Engineer: The target is a bacteriocin immunity protein from Ligilactobacillus equi: MKHEERLAELNNKLGAFYEALDNETAQALVREAYYQINQGSPQANYHAIPQAMQELKRGLGTLSMRRANYLTGQSALLWRELEPYTRQSFLQNIGLARGYFG

The starting design is a nanobody, numbered sequentially along its chain: QVQLQESGGGLVQAGGSLRLSCAASGSISKISNMGWYRQAPGKQRELVAHSFSGGMTVYADSVKGRFTISRDNAKNTVYLQMNSLKPEDTAVYYCNANIKTSSGRYYDYWGQGTQVTVSS

This is the structural model for those sequences.
């Protein structure tokens, strides 16, 4: 699977999640993850995905500790689609991160 | 089968403005995002601004408040309004879009680049 196709899928899910949120802090976290993932050329950007998605997850977790219920029905479903991208094993399986096996 | 055509670059004095345009044409099924990167001589290419189909916009910190990206989905065109230009904005500006073609696959497309030169 080409990185371009998988990156476009991730970017589309980030955009949909952003639109479904009505919390500005959560939206800013999504925008920052998109920025980190797309700073350079698409070929160079894939190495930024694991850290950017972990930072997104951490920031949303911090927001949950301060404010309940920022995820609603639609945004909760979309987060469920994004959460696998926070896991290294998932990213490796779909070709957006390198495995350590030789 | 997809082409990105840029326009609007040129020479401008510091403090001035330019408007860049980029139109996508060809066998286009869906555009994921469109936007702009720039590269100055001897530097790495950097994201300037991207506009996403769902309304999300992203800007580099160095251009926030000065540049505005906008998108005309009916024309598959993205614009970059560049105000309060500084010599540091001097670079080749590249249009970029991630586009699903009639093949059903997404591909990353780049324009040829347009030179923006900001004199002091």
């Amino acid at each position: 699977m080409k990185h371009e196709e998988r990156l476009a899928e991730l970017n589309n899910k980030l955009g949909a999640f952003y639109e479904a949120l009505d919390n500005e802090t959560a939206q800013a976290l999504v925008r920052e993850a998109y920025y980190q993932i797309n700073q350079g050329s698409p070929q160079a950007n894939y190495h930024a995905i694991p850290q950017a998605m972990q930072e997104l997850k951490r920031g949303l977790g911090t927001l949950s500790m301060r404010r309940a219920n920022y995820l609603t029905g639609q945004s909760a479903l979309l987060w469920r689609e994004l959460e696998p991208y926070t896991r290294q094993s998932f990213l490796q399986n779909i070709g957006l991160a390198r495995g350590y096996f030789g | 089968q997809v082409q990105l055509q840029e326009s609007g670059g040129g020479l401008v004095q510091a403090g001035g403005s330019l408007r860049l345009s980029c139109a996508a044409s060809g066998s286009i099924s869906k555009i994921s995002n469109m936007g702009w990167y720039r590269q100055a001589p001897g530097k790495q290419r950097e994201l300037v601004a991207h506009s996403f189909s769902g309304g999300m916009t992203v800007y580099a910190d160095s251009v926030k408040g000065r540049f505005t990206i906008s998108r005309d989905n009916a024309k598959n065109t993205v614009y970059l309004q560049m105000n309060s230009l500084k010599p540091e904005d001097t670079a080749v500006y590249y249009c970029n879009a991630n586009i699903k073609t009639s093949s059903g696959r997404y591909y990353d497309y780049w324009g040829q680049g347009t030179q923006v030169t900001v004199s002091s």

How does it sit?

Analyst: Mostly against helices. In the binder's CDR2, His50, Phe52, Met56 and Val58 surround target Tyr34, which also hydrogen bonds to Asn33 of CDR1. Binder Ser32 and Tyr106 reach target Asn12 and Ala8 respectively, while framework Tyr37 and Leu47 lie near target Asn38. All structures and outcomes here are computed, with no experiment behind them. We compare each design with the template, the best one so far.

Engineer: Binder Asn33 hydrogen bonds to target Tyr34, and Asn98 in CDR3 grazes target Ala8. What happens to binding with p.Asn33Ser+p.Asn98Ser?

Analyst: Predicted binding drops sharply, and no reliable pose emerges. Serine may be too short to reach the tyrosine, but either substitution could be responsible.

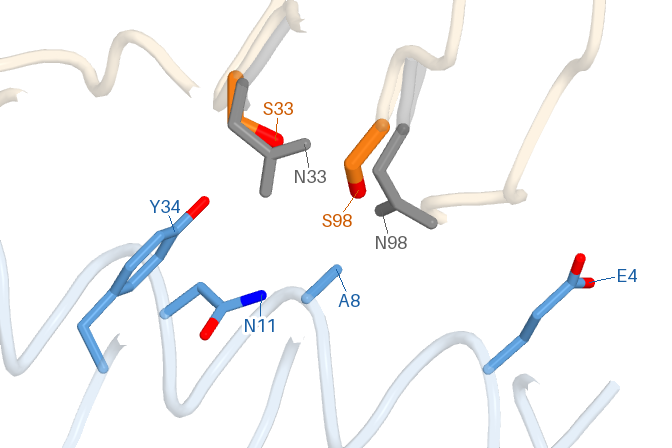
The p.Asn33Ser+p.Asn98Ser sites near target Ala8 and Tyr34, with old side chains gray, new ones orange and target residues blue. Throughout, dashed lines are the polar contacts of just the one model drawn; some don't hold up in repeat predictions, and the text doesn't count them.

Engineer: Binder Gly54 in CDR2 skims target Glu19. Changing it along with Asn33, is p.Asn33Asp+p.Gly54Ser stronger or weaker than the template?

Analyst: Much weaker in the prediction, with an uncertain pose. Aspartate loses the amide donor and brings negative charge toward an acidic helix, a possible cause that this pair cannot isolate.

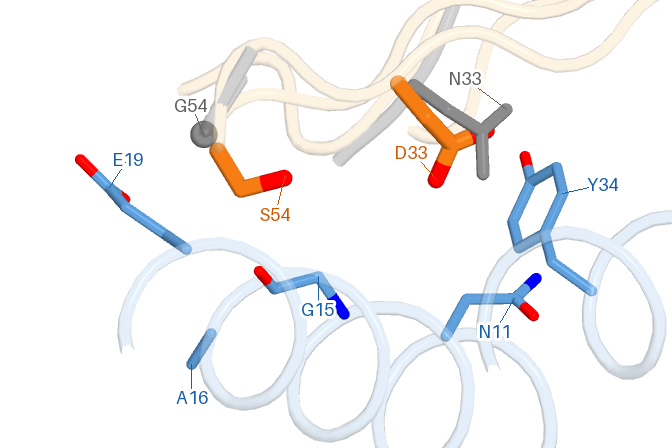
The p.Asn33Asp+p.Gly54Ser design laid onto the earlier pose, near target Glu19 and Tyr34.

Engineer: Binder Arg105 in CDR3 only brushes target Glu5. Is complex formation favoured or disfavoured by p.Arg105Ser?

Analyst: Neither; it is predicted to be about unchanged. The serine makes no lasting contact, while framework Gln44 and Arg45 pick up target Ser41. The arginine seems dispensable, and the template stays.

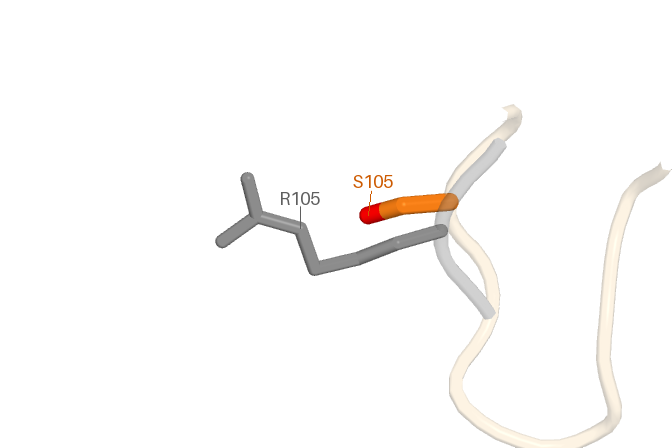
The p.Arg105Ser site, with the old binder laid onto the new pose and no target residue close enough to draw.

Engineer: Binder Gly54 and Asn98 touch the target lightly, and Tyr107 has no steady partner. Does p.Gly54Glu+p.Asn98Asp+p.Tyr107Asn make a weaker binder?

Analyst: Yes, far weaker as modelled, and it cannot be placed with confidence. Two new carboxylates near a helix carrying target Glu4 and Glu19 could be repelled.

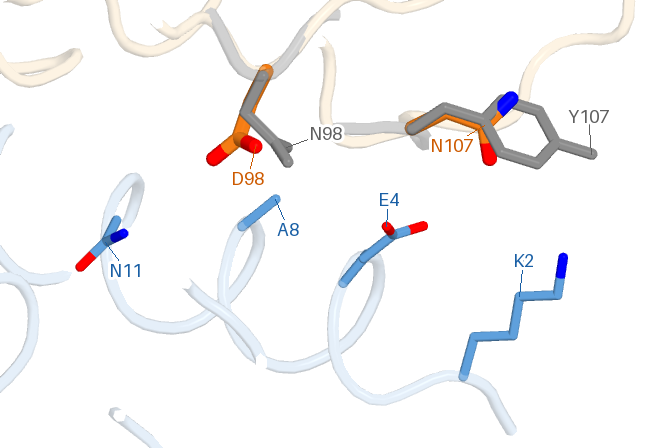
The p.Asn98Asp and p.Tyr107Asn sites laid onto the earlier pose, near target Lys2, Glu4 and Ala8.

Engineer: Binder Phe52 rests on target Asn11, Gly15 and Tyr34, Val58 on target Arg31, Tyr34 and Tyr35, and Tyr59 grazes that last tyrosine. What does p.Phe52Pro+p.Val58Met+p.Tyr59Arg do?

Analyst: Predicted binding decreases, with no dependable pose. Proline might distort CDR2, though the other substitutions may contribute.

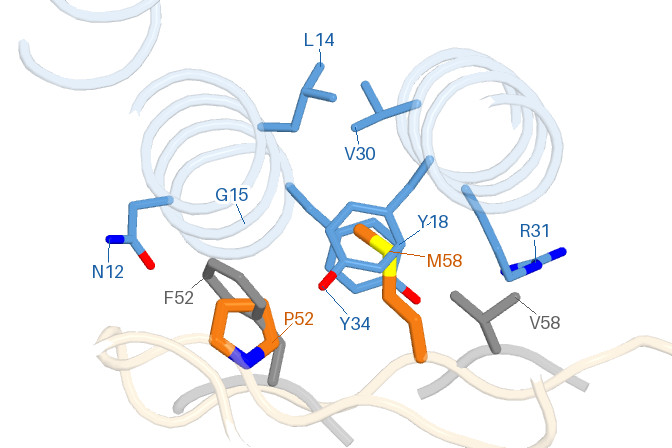
The p.Phe52Pro and p.Val58Met sites near target Gly15, Arg31 and Tyr34.

Engineer: Binder Ser32 hydrogen bonds to target Asn12. Is p.Ser32Gly stronger or weaker?

Analyst: Weaker, by prediction, and its placement is unsure. Glycine removes the hydroxyl and may loosen CDR1.

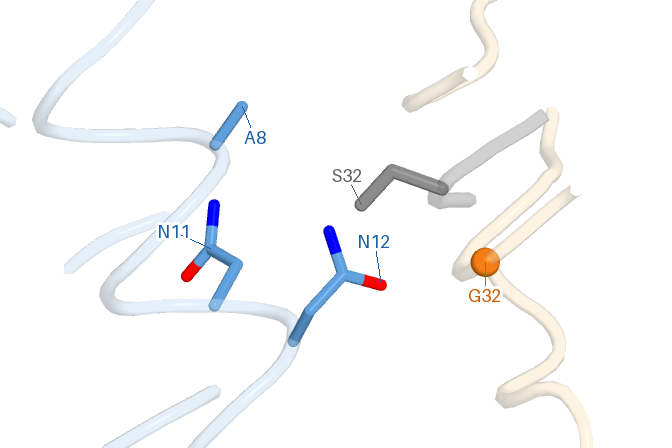
The p.Ser32Gly site beside target Ala8, Asn11 and Asn12.

Engineer: Binder Tyr106 lies against target Ala8, which Asn98 just reaches. Does p.Asn98Gly+p.Tyr106Thr favour the complex?

Analyst: It is predicted to be strongly disfavoured, without a trustworthy pose. Shrinking both side chains may leave CDR3 too little to rest on the helix.

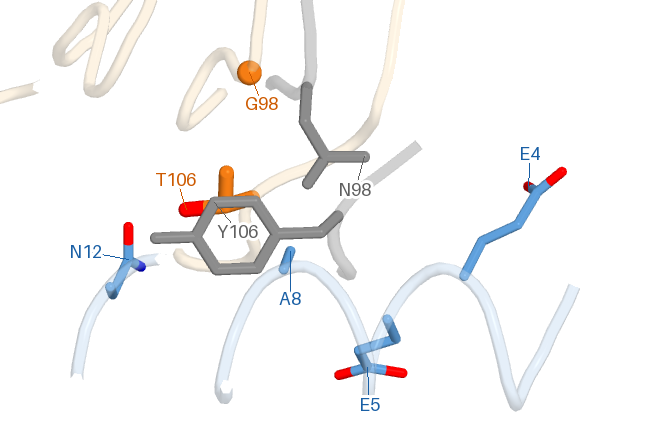
The p.Asn98Gly+p.Tyr106Thr sites near target Glu5, Ala8 and Asn12.

Engineer: Binder Thr57 in CDR2 hardly meets target Arg31. Does p.Thr57Ile weaken binding?

Analyst: No, it is predicted to strengthen it, and this becomes the template. Isoleucine touches that arginine just as lightly, so contacts don't explain the gain.

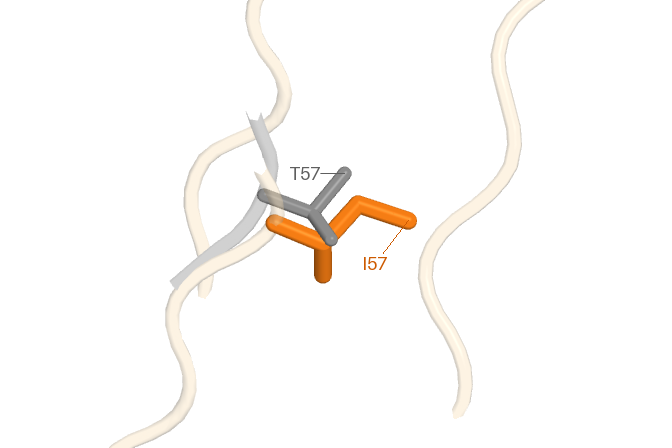
The p.Thr57Ile site, with no target residue close enough to draw.

Engineer: Binder Met56 nestles among target Tyr18, Arg31 and Tyr34. What follows from p.Met56Phe?

Analyst: A large fall in predicted binding. Phenylalanine keeps the same partners, so perhaps a flexible chain fits between them better than a rigid ring.

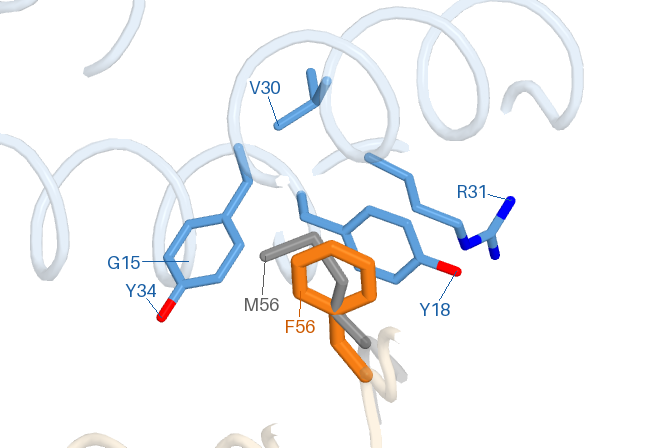
The p.Met56Phe site among target Tyr18, Arg31 and Tyr34.

Engineer: In this template, binder Asn98 hydrogen bonds to target Asn12, and Gly54 still skims target Glu19. Is p.Gly54Val+p.Asn98Gly stronger or weaker?

Analyst: Far weaker, as computed. Val54 meets target Tyr18 and the Gly98 backbone bonds to target Asn12, but the pose moves. Binder Ser32 and Tyr37 lose their hydrogen bonds, which a new salt bridge from binder Lys30 to target Glu19 apparently cannot offset.

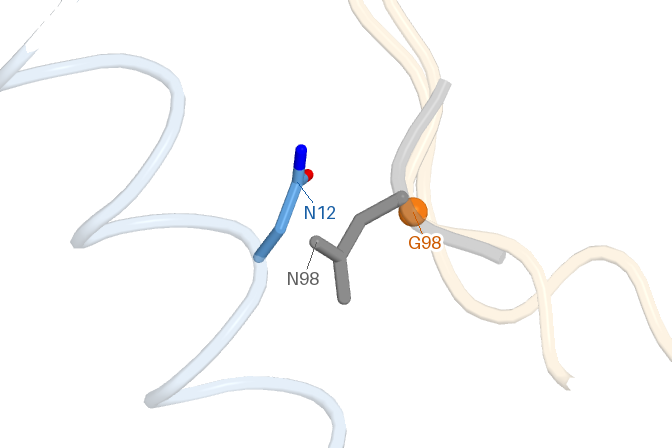
The p.Asn98Gly site by target Asn12, with the old binder laid onto the new pose.

Engineer: Binder Val58 sits against target Arg31, Tyr34 and Tyr35, and Tyr107 brushes target Glu5. Is the complex favoured by p.Val58Glu+p.Tyr107Phe?

Analyst: Heavily disfavoured in the prediction, with no settled pose. Burying a charge against two aromatic rings is probably costly, although the pair leaves the cause open.

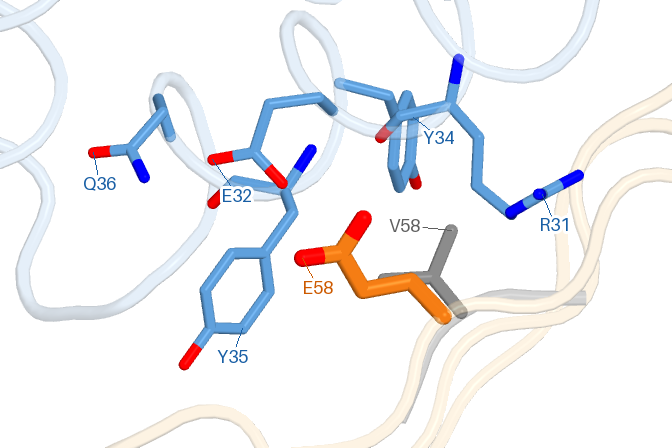
The p.Val58Glu site laid onto the earlier pose, near target Arg31, Tyr34 and Tyr35.

Engineer: Binder Phe52 covers target Asn11, Gly15 and Tyr34, with Gly54 at the edge of target Glu19. Is p.Phe52Leu+p.Gly54Ser a weaker binder?

Analyst: It is predicted to be stronger, and both substitutions enter the template. Leu52 keeps target Tyr34, while Ser54 hydrogen bonds to the target Gly15 backbone and leans on Gly15 and Glu19. Glycine leaves the helix backbone accessible, which may suit a small polar partner. Ser54 also appeared in a poor design with Asp33, so credit stays with the pair.

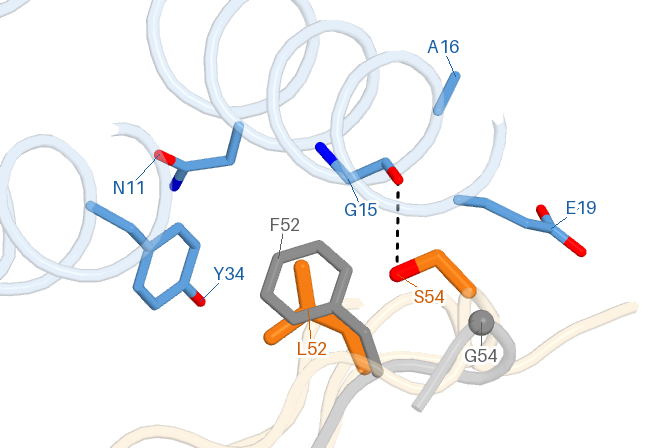
The p.Phe52Leu+p.Gly54Ser sites near target Gly15, Glu19 and Tyr34.

Engineer: Binder Gly55 makes only glancing contact with target Tyr18. What happens with p.Gly55Asn?

Analyst: Predicted binding increases, giving a new template. Asn55 lies against that tyrosine and makes a backbone hydrogen bond with target Arg31. The pose shifts: binder Ser32 gains target Ala8, while framework Tyr37 and Leu47 release target Asn38. The added side chain plausibly fills unused space.

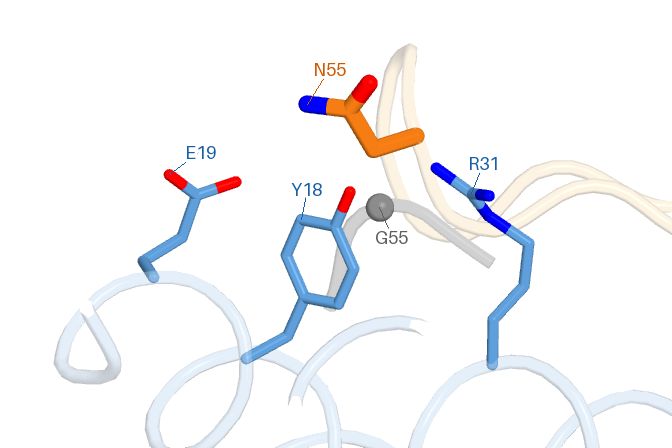
The p.Gly55Asn site near target Tyr18, Glu19 and Arg31, with the old binder laid onto the new pose.

Engineer: Binder Asn98 is back to grazing target Ala8. Is p.Asn98Gln stronger or weaker?

Analyst: Much weaker, by prediction. Gln98 presses on target Ala8 and hydrogen bonds to target Asn11, but binder Leu52 loses its backbone bond to target Tyr34, and Asn55 leaves target Tyr18. In these surroundings, the extra length may unseat CDR2.

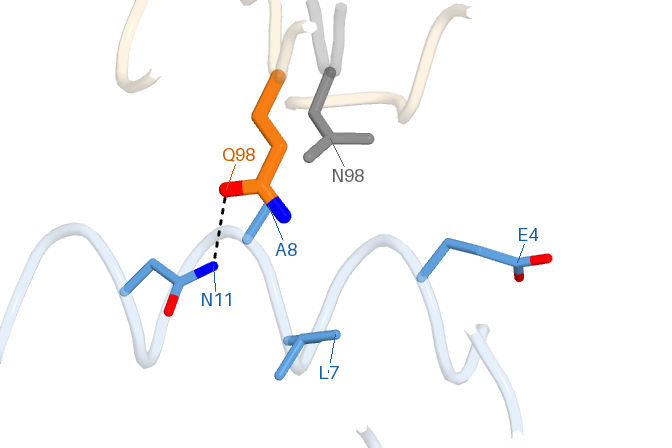
The p.Asn98Gln site near target Ala8 and Asn11.

Engineer: Binder Ser32 now hydrogen bonds to target Asn12 and the target Ala8 backbone. Does p.Ser32Leu favour the complex?

Analyst: It is predicted to disfavour it greatly. Leucine covers target Ala8, Asn11 and Asn12 without those bonds, the pose changes, and binder Asn33 stops packing against target Tyr34. Together with the glycine result, this suggests a small polar residue fits best.

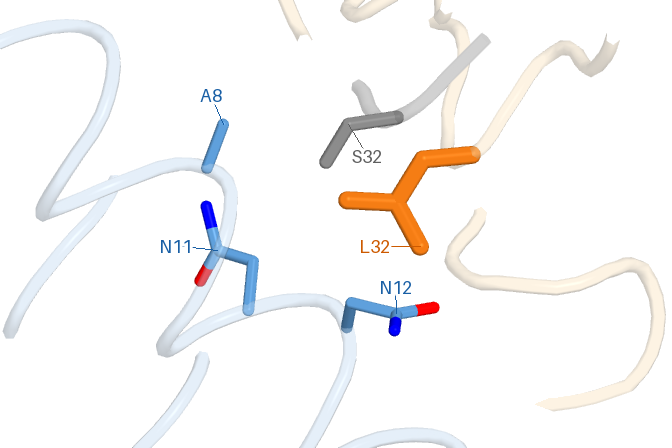
The p.Ser32Leu site against target Ala8, Asn11 and Asn12.

Engineer: Binder Leu52 contacts target Asn11 and Tyr34, with a backbone bond to the latter, and Tyr107 skims target Glu4. Does p.Leu52Val+p.Tyr107Phe weaken binding?

Analyst: Yes, as modelled. Val52 keeps both partners but loses the bond, and Phe107 just reaches target Glu5. Binder Asn33 takes over target Ala8 from Ser32 and loses its own bond to target Tyr34. Weaker anchoring of that tyrosine may matter, though neither substitution is isolated.

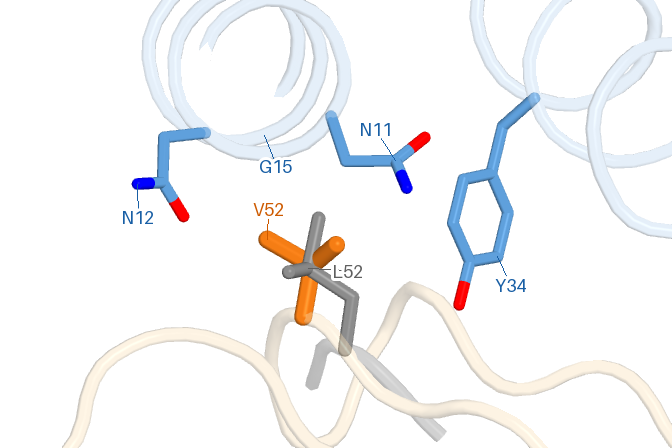
The p.Leu52Val site near target Asn11, Gly15 and Tyr34.

Engineer: Binder Asp108 in CDR3 packs against target Glu4 and makes a backbone bond with it, despite their like charges. What does p.Asp108Ser do?

Analyst: Predicted binding falls steeply. Serine scarcely reaches the glutamate, the pose slips, and binder Ser32 loses target Ala8 and Asn12. The lost contact seems to outweigh any relief from repulsion.

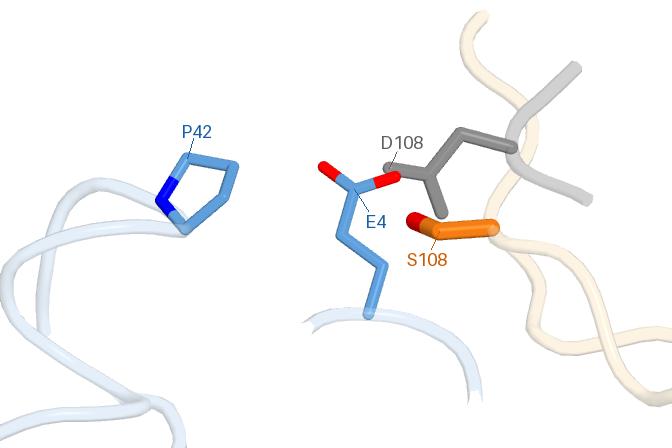
The p.Asp108Ser site near target Glu4 and Pro42.

Engineer: Binder Tyr106 spans target Glu5, Ala8 and Glu9 and bonds to target Asn12, while Asn98 and Asp108 sit as before. Is p.Asn98Gln+p.Tyr106Arg+p.Asp108Leu stronger or weaker?

Analyst: Stronger in the prediction, so all three join the template. Gln98 hydrogen bonds to target Glu9 and Asn12, and Arg106 forms a salt bridge with that Glu9. Leu108 rests on target Glu4 and makes a backbone bond with target Glu5. Binder Asn33 replaces Ser32 at target Ala8. Adding positive charge and removing negative charge while keeping bulk plausibly suits this acidic helix. Gln98 did badly alone, so its effect appears to depend on its neighbours.

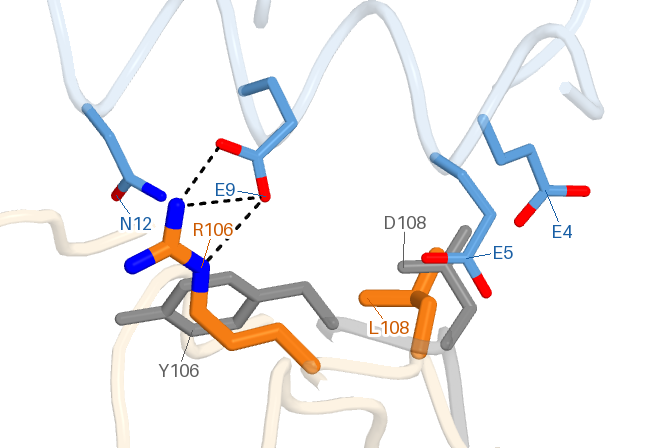
The p.Tyr106Arg and p.Asp108Leu sites near target Glu4, Glu5 and Glu9, with the old binder laid onto the new pose.

Engineer: Binder Leu52 holds target Asn11 and Tyr34, Asn55 holds target Tyr18 and Arg31, and Arg106 pairs with target Glu9. Is the complex favoured by p.Leu52Ile+p.Asn55Leu+p.Arg106Lys?

Analyst: Strongly disfavoured, as predicted. The binder moves, putting Ile52 against target Gly15, Tyr18 and Tyr34 and giving Leu55 a backbone bond with target Tyr35. Lys106 only brushes target Gln74. Losing the Glu9 salt bridge and binder Asn33's hold on target Ala8 and Asn11 probably hurts, but no single substitution can be blamed.

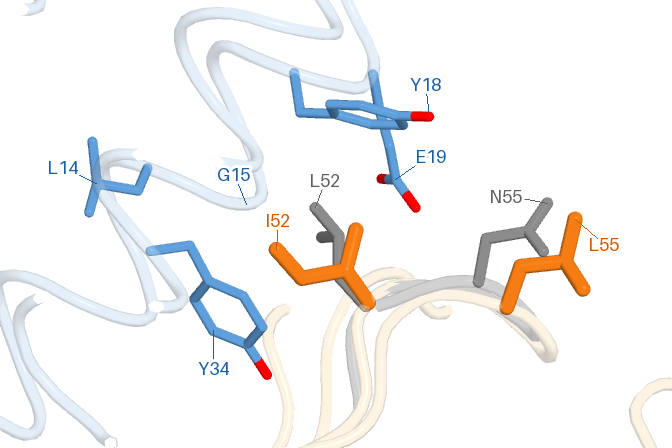
The p.Leu52Ile and p.Asn55Leu sites near target Gly15, Tyr18 and Tyr34, with the old binder laid onto the new pose.

Engineer: Which design is best overall?

Analyst: The one carrying p.Phe52Leu+p.Gly54Ser+p.Gly55Asn+p.Thr57Ile+p.Asn98Gln+p.Tyr106Arg+p.Asp108Leu. It is predicted to bind far better than the start, with a confidently modelled interface: QVQLQESGGGLVQAGGSLRLSCAASGSISKISNMGWYRQAPGKQRELVAHSLSSNMIVYADSVKGRFTISRDNAKNTVYLQMNSLKPEDTAVYYCNAQIKTSSGRRYLYWGQGTQVTVSS

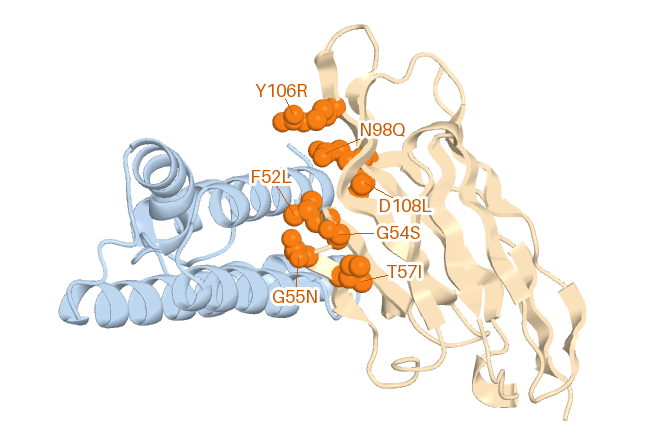
The final complex, with the target pale blue, the binder pale orange and side chains that differ from the start as orange spheres.

Engineer: What does this target want from a binder?

Analyst: The predictions favour surrounding target Tyr34 with binder His50 and the aliphatic Leu52, Met56 and Val58, with Asn55 against target Tyr18. Along the target's first helix, they favour hydrogen bonders at binder positions 32 and 33, with Asn33 reaching target Ala8, Asn11 and Asn12. At its acidic end, they favour binder Gln98, Arg106 and Leu108 together, while framework Trp110 contacts target Glu4 and Pro42.

They disfavour a phenyl ring at binder position 56, glycine or leucine at 32, serine at 108, and Gln98 without its partners. Designs adding acidic residues also fare poorly, though always alongside other changes. A new contact seems to help only when the rest of the interface can accommodate it.